Designing a nanobody against an NfeD-like C-terminal domain

The target is an NfeD-like C-terminal, partner-binding domain, and the binder is a nanobody of 119 residues.

Target sequence: MHSDLSPSGRTGVLLVGTRGQRGPGEVLIRIRGGLETFLAWSDTELPKGTTVLVVDTRGRRTVDVVAWDASEPTS

Starting nanobody: EVQLQESGGGLVQAGGSLRLSCAASGRTSRNIIMGWFRQAPGKEREFVAEINWAIGSAYYADSVKGRFTISRDNAKNTVYLQMNSLKPEDTAVYYCAAAPVGRFEFAYWGQGTQVTVSS

Modelled complex:
Amino acid sequence: MHSDLSPSGRTGVLLVGTRGQRGPGEVLIRIRGGLETFLAWSDTELPKGTTVLVVDTRGRRTVDVVAWDASEPTS
Amino acid sequence: EVQLQESGGGLVQAGGSLRLSCAASGRTSRNIIMGWFRQAPGKEREFVAEINWAIGSAYYADSVKGRFTISRDNAKNTVYLQMNSLKPEDTAVYYCAAAPVGRFEFAYWGQGTQVTVSS
Repeated sequence: MHSDLSPSGRTGVLLVGTRGQRGPGEVLIRIRGGLETFLAWSDTELPKGTTVLVVDTRGRRTVDVVAWDASEPTS
Repeated sequence: EVQLQESGGGLVQAGGSLRLSCAASGRTSRNIIMGWFRQAPGKEREFVAEINWAIGSAYYADSVKGRFTISRDNAKNTVYLQMNSLKPEDTAVYYCAAAPVGRFEFAYWGQGTQVTVSS
């Protein structure tokens, strides 16, 4: 199965915070070995600098994101 | 603090298959992207594939889509690159790499394993 056909699963960092339903932010995503910027919507406001997971794509370089909250081991 | 060791390289005829492995050791986290890169003589290192360790989502360079598959085995802390339908232009040193999620640069690199595809 070619998972590169999936519209979701990429991670990125917000360059412009989201404003929930009031407006999108901008997310920087690593894609095909490079960096590309997409418009990003989320259900809640997420500030600039937040690491996010893309959970859906809408086309026209627009994605739905959630905060990336996977736990890390303490050092 | 992640150490990466590639294995599985070798000589294979065009049309053949080869599976590369990358064992990760040291302090590990599910919050990591694992990837494969390759570098042929006289060329710049190029992206081949990557996988998000936590969720298993994978992405590929156009030149390898449909022929290569990246996967992971949580129990063995190992990432694989299955390479099918190999072509002479796939000849390169293949590097395993890792990046923390939220970073765009791959910070950890293995030493590389040679893959040579003869015509």

The site spans the target's strand residues G9 to V13, L28, R30, L35, T51 and L53, along with loop residues near the N-terminus and at W68 and A70. Numbering runs sequentially along each chain rather than following an antibody scheme.

All structures and binding outcomes here are computed, and none has been measured. Each candidate is built on the best design so far, called the reference, and compared with it. The first reference is the starting nanobody, which has no reliably predicted pose.

Candidate 1. Making N52I in CDR2 with R103G and F106Y in CDR3 is predicted to disfavor binding. Together these remove an amide and a positive charge and add a hydroxyl, but neither design docks convincingly, so no contact explains the decline.

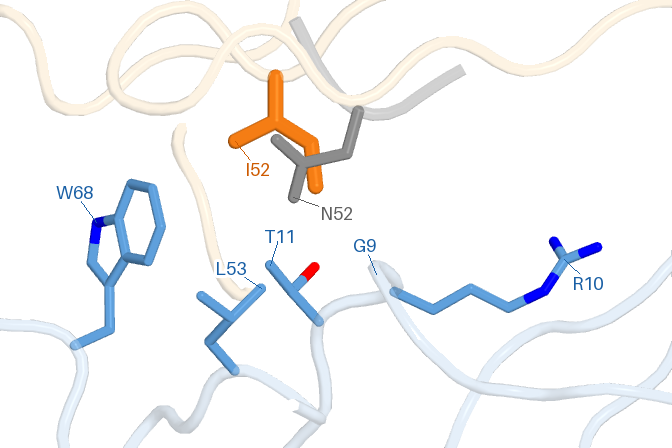
N52I near target G9, R10, T11, L53 and W68, with the old side chain gray, the new one orange and target residues blue. Throughout, dashed lines are the polar contacts of just the one model drawn; some don't hold up in repeat predictions, and the text doesn't count them.

Candidate 2. Carrying I33V in CDR1 and G102L in CDR3, the nanobody is predicted to bind worse than the reference. One side chain shrinks and a flexible glycine gains bulk. With the pose still uncertain, the cause is unknown.

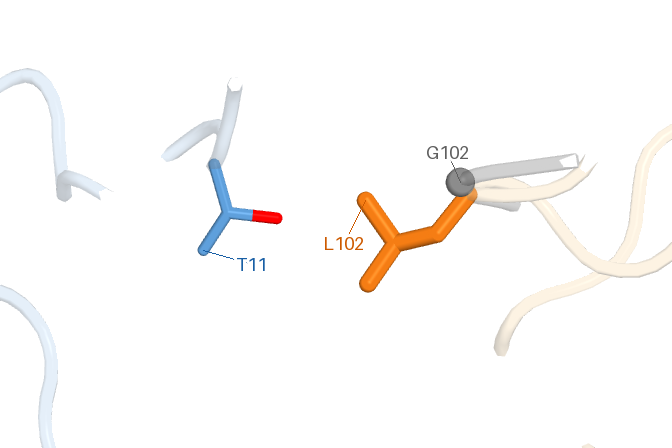
G102L near target T11, with the old binder laid onto the new pose.

Candidate 3. With G102E alone, the modelled binding is looser. Glutamate adds charge and restricts the CDR3 backbone. Either could matter, but there is no dependable pose to judge from.

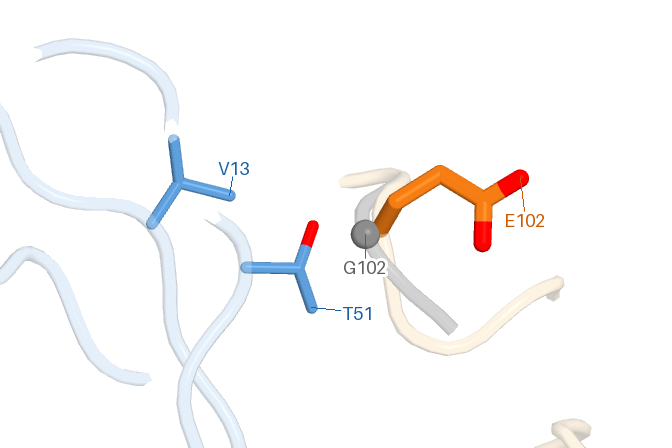
G102E near target V13 and T51.

Candidate 4. Given R27K in CDR1 and Y59K in CDR2, the variant is expected to fall short of the reference. The first replacement keeps a charge and the second trades a ring for one. Docking remains unresolved, and the starting design stays.

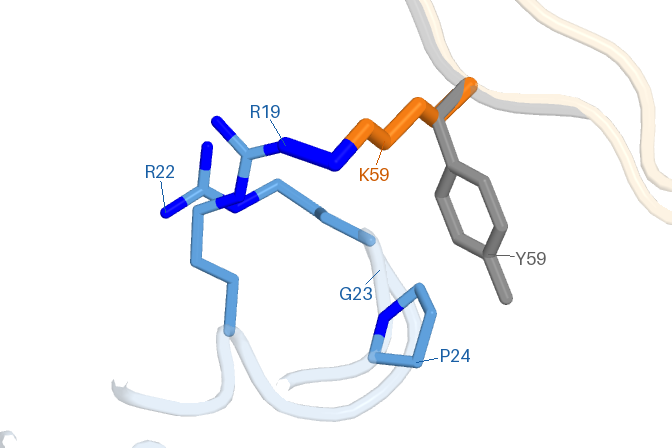
Y59K near target R19, R22, G23 and P24, with the old binder laid onto the new pose.

Candidate 5. With A54M and S57V in CDR2, predicted binding improves, and a well-defined pose appears. M54 lies against target W68 and A70, while V57 meets target H2 and G9. The larger nonpolar side chains plausibly give the loop more surface to bury, though their separate shares are unknown. Both carry forward.

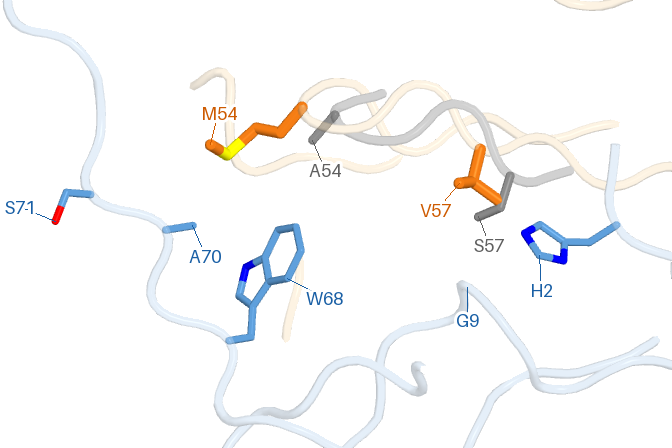
A54M and S57V with target H2, G9, W68, A70 and S71.

Candidate 6. Combining S29R in CDR1, Y59Q in CDR2 and F106D in CDR3 strongly disfavors predicted binding, and the pose becomes unreliable. S29 had no lasting contact. Y59, however, rested on target H2 and R10 and hydrogen-bonded to the backbone of target S8 and R10, while F106 leaned on target R30. Removing two contacting rings is a likely cause.

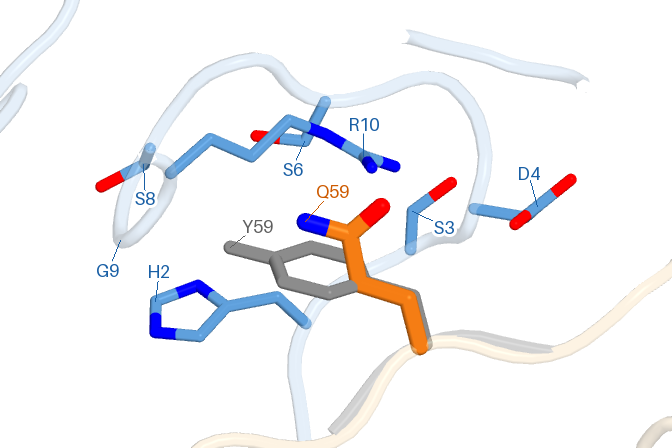
Y59Q with target H2, D4, S8, G9 and R10, the variant laid onto the earlier design's pose.

Candidate 7. Carrying Y59F and R103S, the nanobody is predicted to bind better. F59 gives up the tyrosine's hydrogen bonds and settles against target G9 and R10, suggesting that the ring matters more than its hydroxyl. R103 only grazed target R30; S103 bonds to it through its own backbone, while binder F104 loses a similar bond. The pair enters the reference and shares the credit.

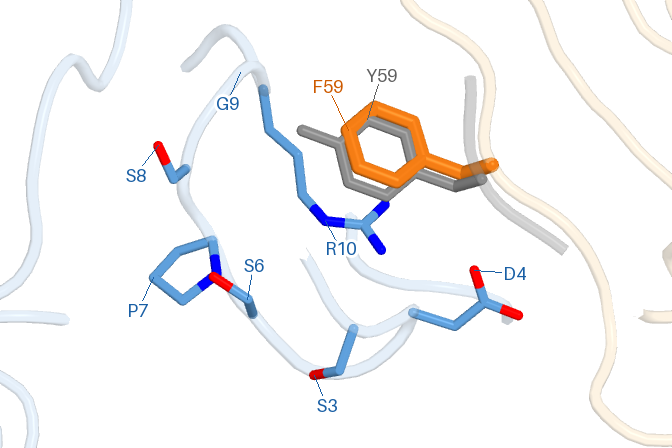
Y59F with target D4, S6, S8, G9 and R10.

Candidate 8. With M54I, the modelled binding is about as tight as before. Isoleucine keeps methionine's contact with target W68 but loses the one with target A70, which therefore seems dispensable here. The reference keeps M54.

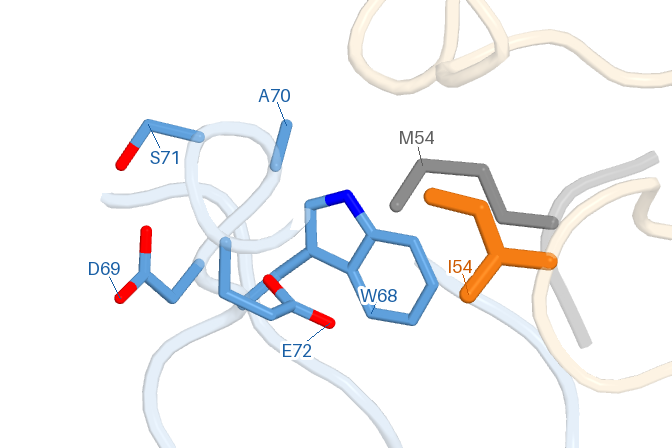
M54I with target W68, D69 and A70.

Candidate 9. Given N31Y in CDR1 and F59Y, the variant is expected to fall far short of the reference. It loses its defined pose. N31 had hydrogen-bonded to target W68 and touched target A70, and F59 had covered target G9 and R10. Since Y59 supported a pose earlier, the bulky ring at 31 is the likelier culprit, though it is not tested alone.

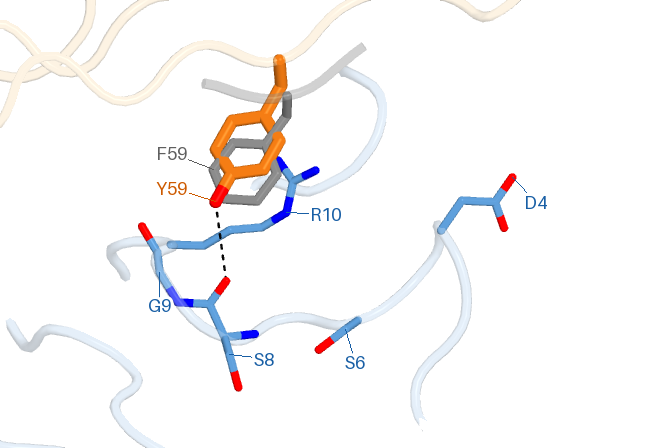
F59Y with target D4, S6, S8, G9 and R10.

Candidate 10. With F59N, predicted binding weakens sharply. Asparagine still touches target R10 and even hydrogen-bonds to it, but no longer covers target G9. Glycine has no side chain, so it leaves backbone exposed for a flat ring to lie on. A small amide apparently cannot replace that packing.

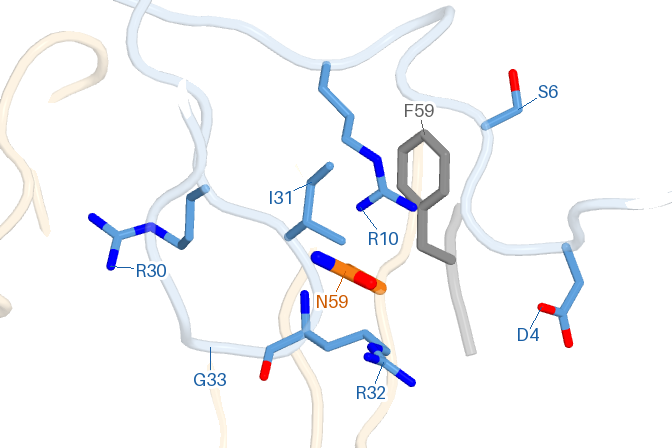
F59N with target D4, S6, R10 and R30.

Candidate 11. A99M in CDR3 is predicted to favor binding. Alanine made no consistent contact, whereas methionine reaches target R30. Arginine has a hydrocarbon stem beneath its charged tip, and a long, flexible nonpolar side chain can plausibly nestle against it. M99 joins the reference.

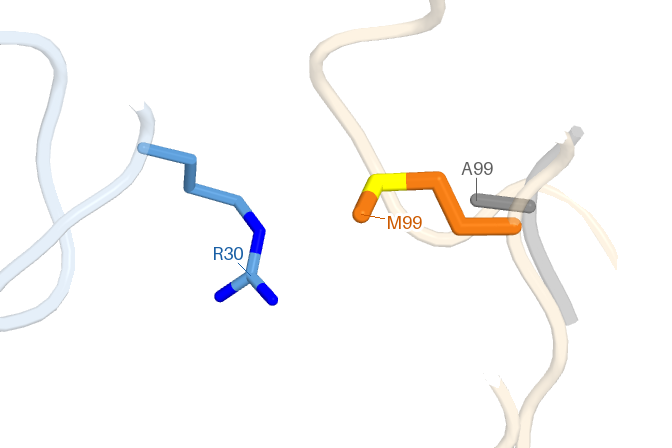
A99M with target R30.

Candidate 12. Carrying V57I, F59W and F104Q, the nanobody is predicted to bind much worse. I57 only brushes target G9, where valine sat closely. W59 keeps target G9 and R10 but loses target D4, as does the backbone hydrogen bond from binder Y60. Q104 retains target L28 and L35 but leaves target V13. Contacts thin at both CDR2 and CDR3, so no single replacement takes the blame.

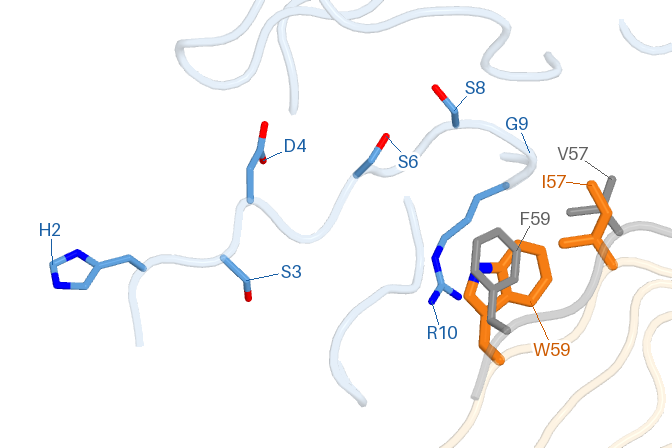
F59W and V57I with target D4, S8, G9 and R10.

Candidate 13. With M54A and V57S, which restore the starting residues, the modelled binding is looser. A54 still touches target W68 but not A70, and S57 still touches target G9. Because I54 lost target A70 at no apparent cost, reduced nonpolar bulk across the pair is a better guess than that missing contact.

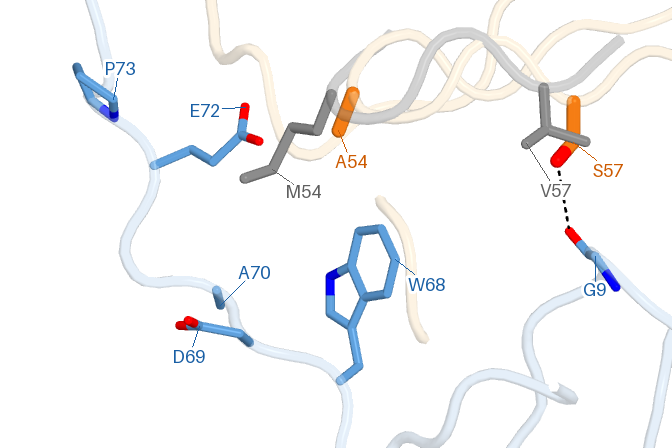
M54A and V57S with target G9, W68 and A70.

Candidate 14. Given I32L in CDR1 with S103R and F104Y in CDR3, the variant is expected to surpass the reference. Positions 32 and 103 have no persistent target contact before or after. Y104 preserves the ring's packing on target V13, L28 and L35 and adds hydrogen bonds to the backbone of V13 and L28. A hydroxyl satisfying backbone beside a hydrophobic patch is an attractive explanation, but it is not isolated. All three carry forward.

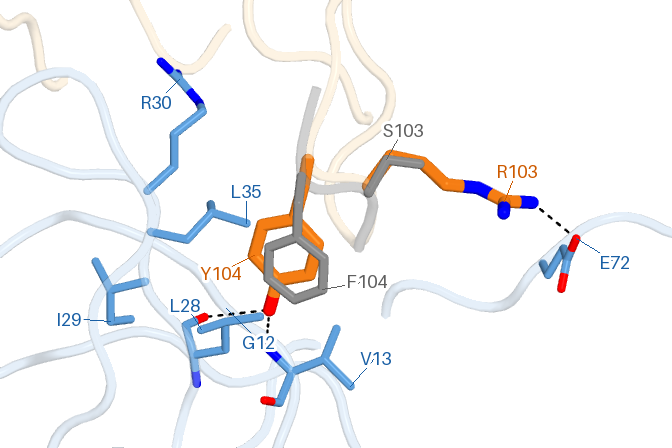
F104Y and S103R with target V13, L28, R30 and L35.

Candidate 15. With R27P and F59S, predicted binding weakens greatly. Position 27 stays out of steady contact. F59 had lain across target D4, G9 and R10, whereas serine merely skims D4 and R10. This echoes F59N, although proline could also disturb CDR1.

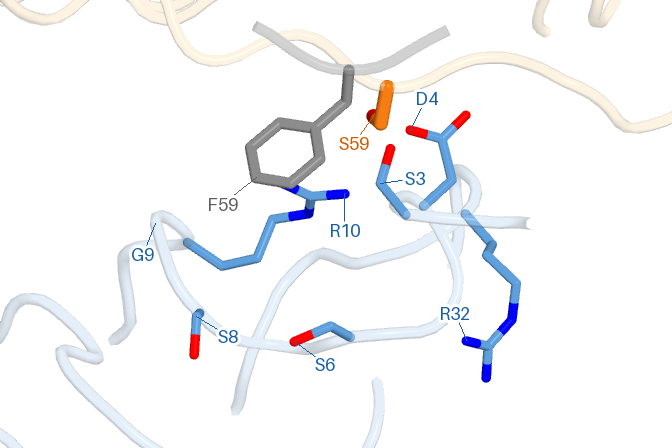
F59S with target D4, G9 and R10.

Candidate 16. Y104P is predicted to disfavor binding strongly. Proline touches only target L35, giving up both the packing and the backbone hydrogen bonds at target V13 and L28. Binder I55 also leaves target L53, and a new hydrogen bond from binder S29 to target E72 does not compensate. Proline is probably too short for this patch and may reshape the loop.

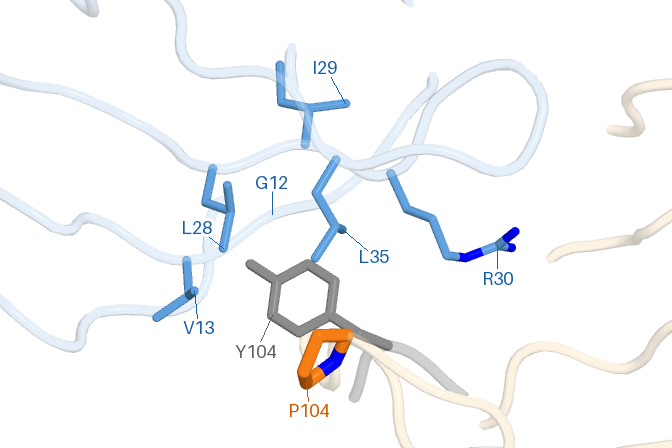
Y104P with target V13, L28 and L35.

Candidate 17. Carrying V57L and R103Y, the nanobody is predicted to bind far worse. Local contacts explain little: L57 meets target G9 as valine did, and position 103 still has no regular partner. Elsewhere, binder I55 loses target L53, and Y104 loses its hydrogen bonds to target V13 and L28. Either replacement may shift the fit.

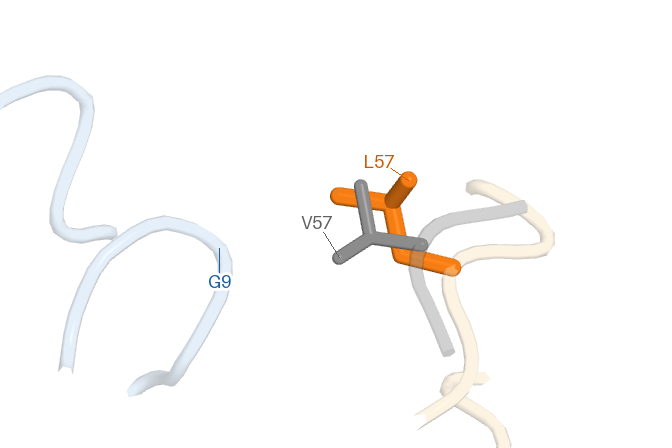
V57L with target G9.

Candidate 18. With G102R and R103S, the modelled binding is much looser. G102 lightly touched target V13 and T51, R102 lightly touches target T51 and A70, and position 103 remains unengaged. These contacts do not explain the drop. Since earlier references tolerated S103, losing glycine's small size or flexibility is the likelier cause.

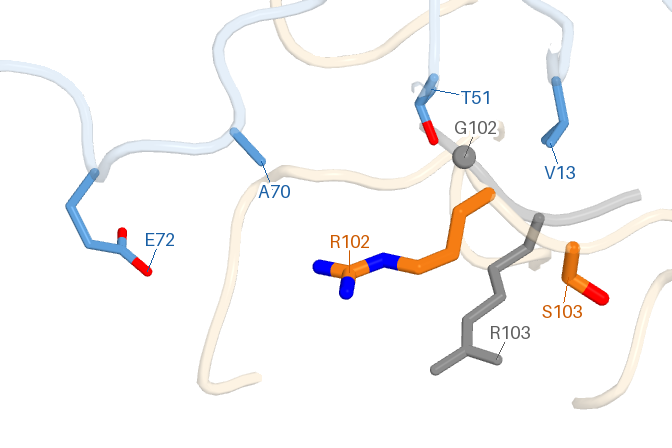
G102R and R103S with target V13, T51, A70 and E72.

The best design overall is candidate 14, which has a confidently modelled interface and is predicted to bind far better than the start. It carries I32L, A54M, S57V, Y59F, A99M and F104Y, with position 103 back at arginine.

Final nanobody: EVQLQESGGGLVQAGGSLRLSCAASGRTSRNLIMGWFRQAPGKEREFVAEINWMIGVAFYADSVKGRFTISRDNAKNTVYLQMNSLKPEDTAVYYCAAMPVGRYEFAYWGQGTQVTVSS

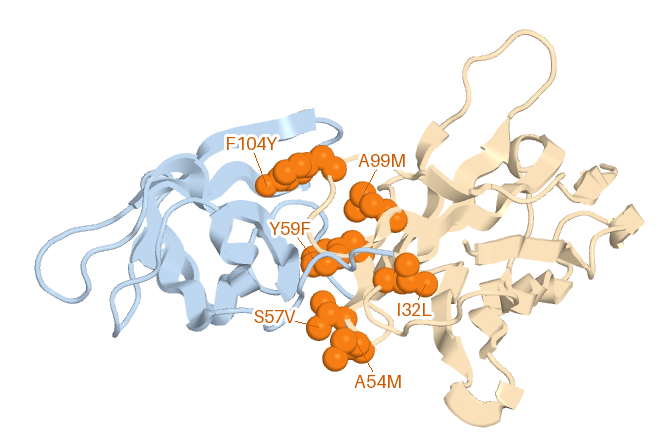
The whole final complex, with the target pale blue, the binder pale orange and side chains that differ from the start as orange spheres.

For this target, the predictions favor two aromatic anchors: phenylalanine at binder position 59, over target D4, G9 and R10, and tyrosine at 104, covering target V13, L28 and L35 while bonding to backbone. Between them they favor nonpolar packing, with methionine or isoleucine at 54 against target W68, valine at 57 on target G9, and methionine at 99 along target R30.

Several original residues complete the modelled interface. Binder E50 forms a salt bridge with target R30, which F106 also flanks. Binder N31 hydrogen-bonds to target W68, I55 and V101 pack around that same tryptophan, and framework K65 touches target D4.

The predictions argue against small polar residues at 59, proline at 104 and replacing G102. Larger side chains at 31 and 57, tryptophan at 59 and glutamine at 104 also look risky, though each appears only alongside other replacements. New hydrogen bonds look most promising where the packing around them is preserved.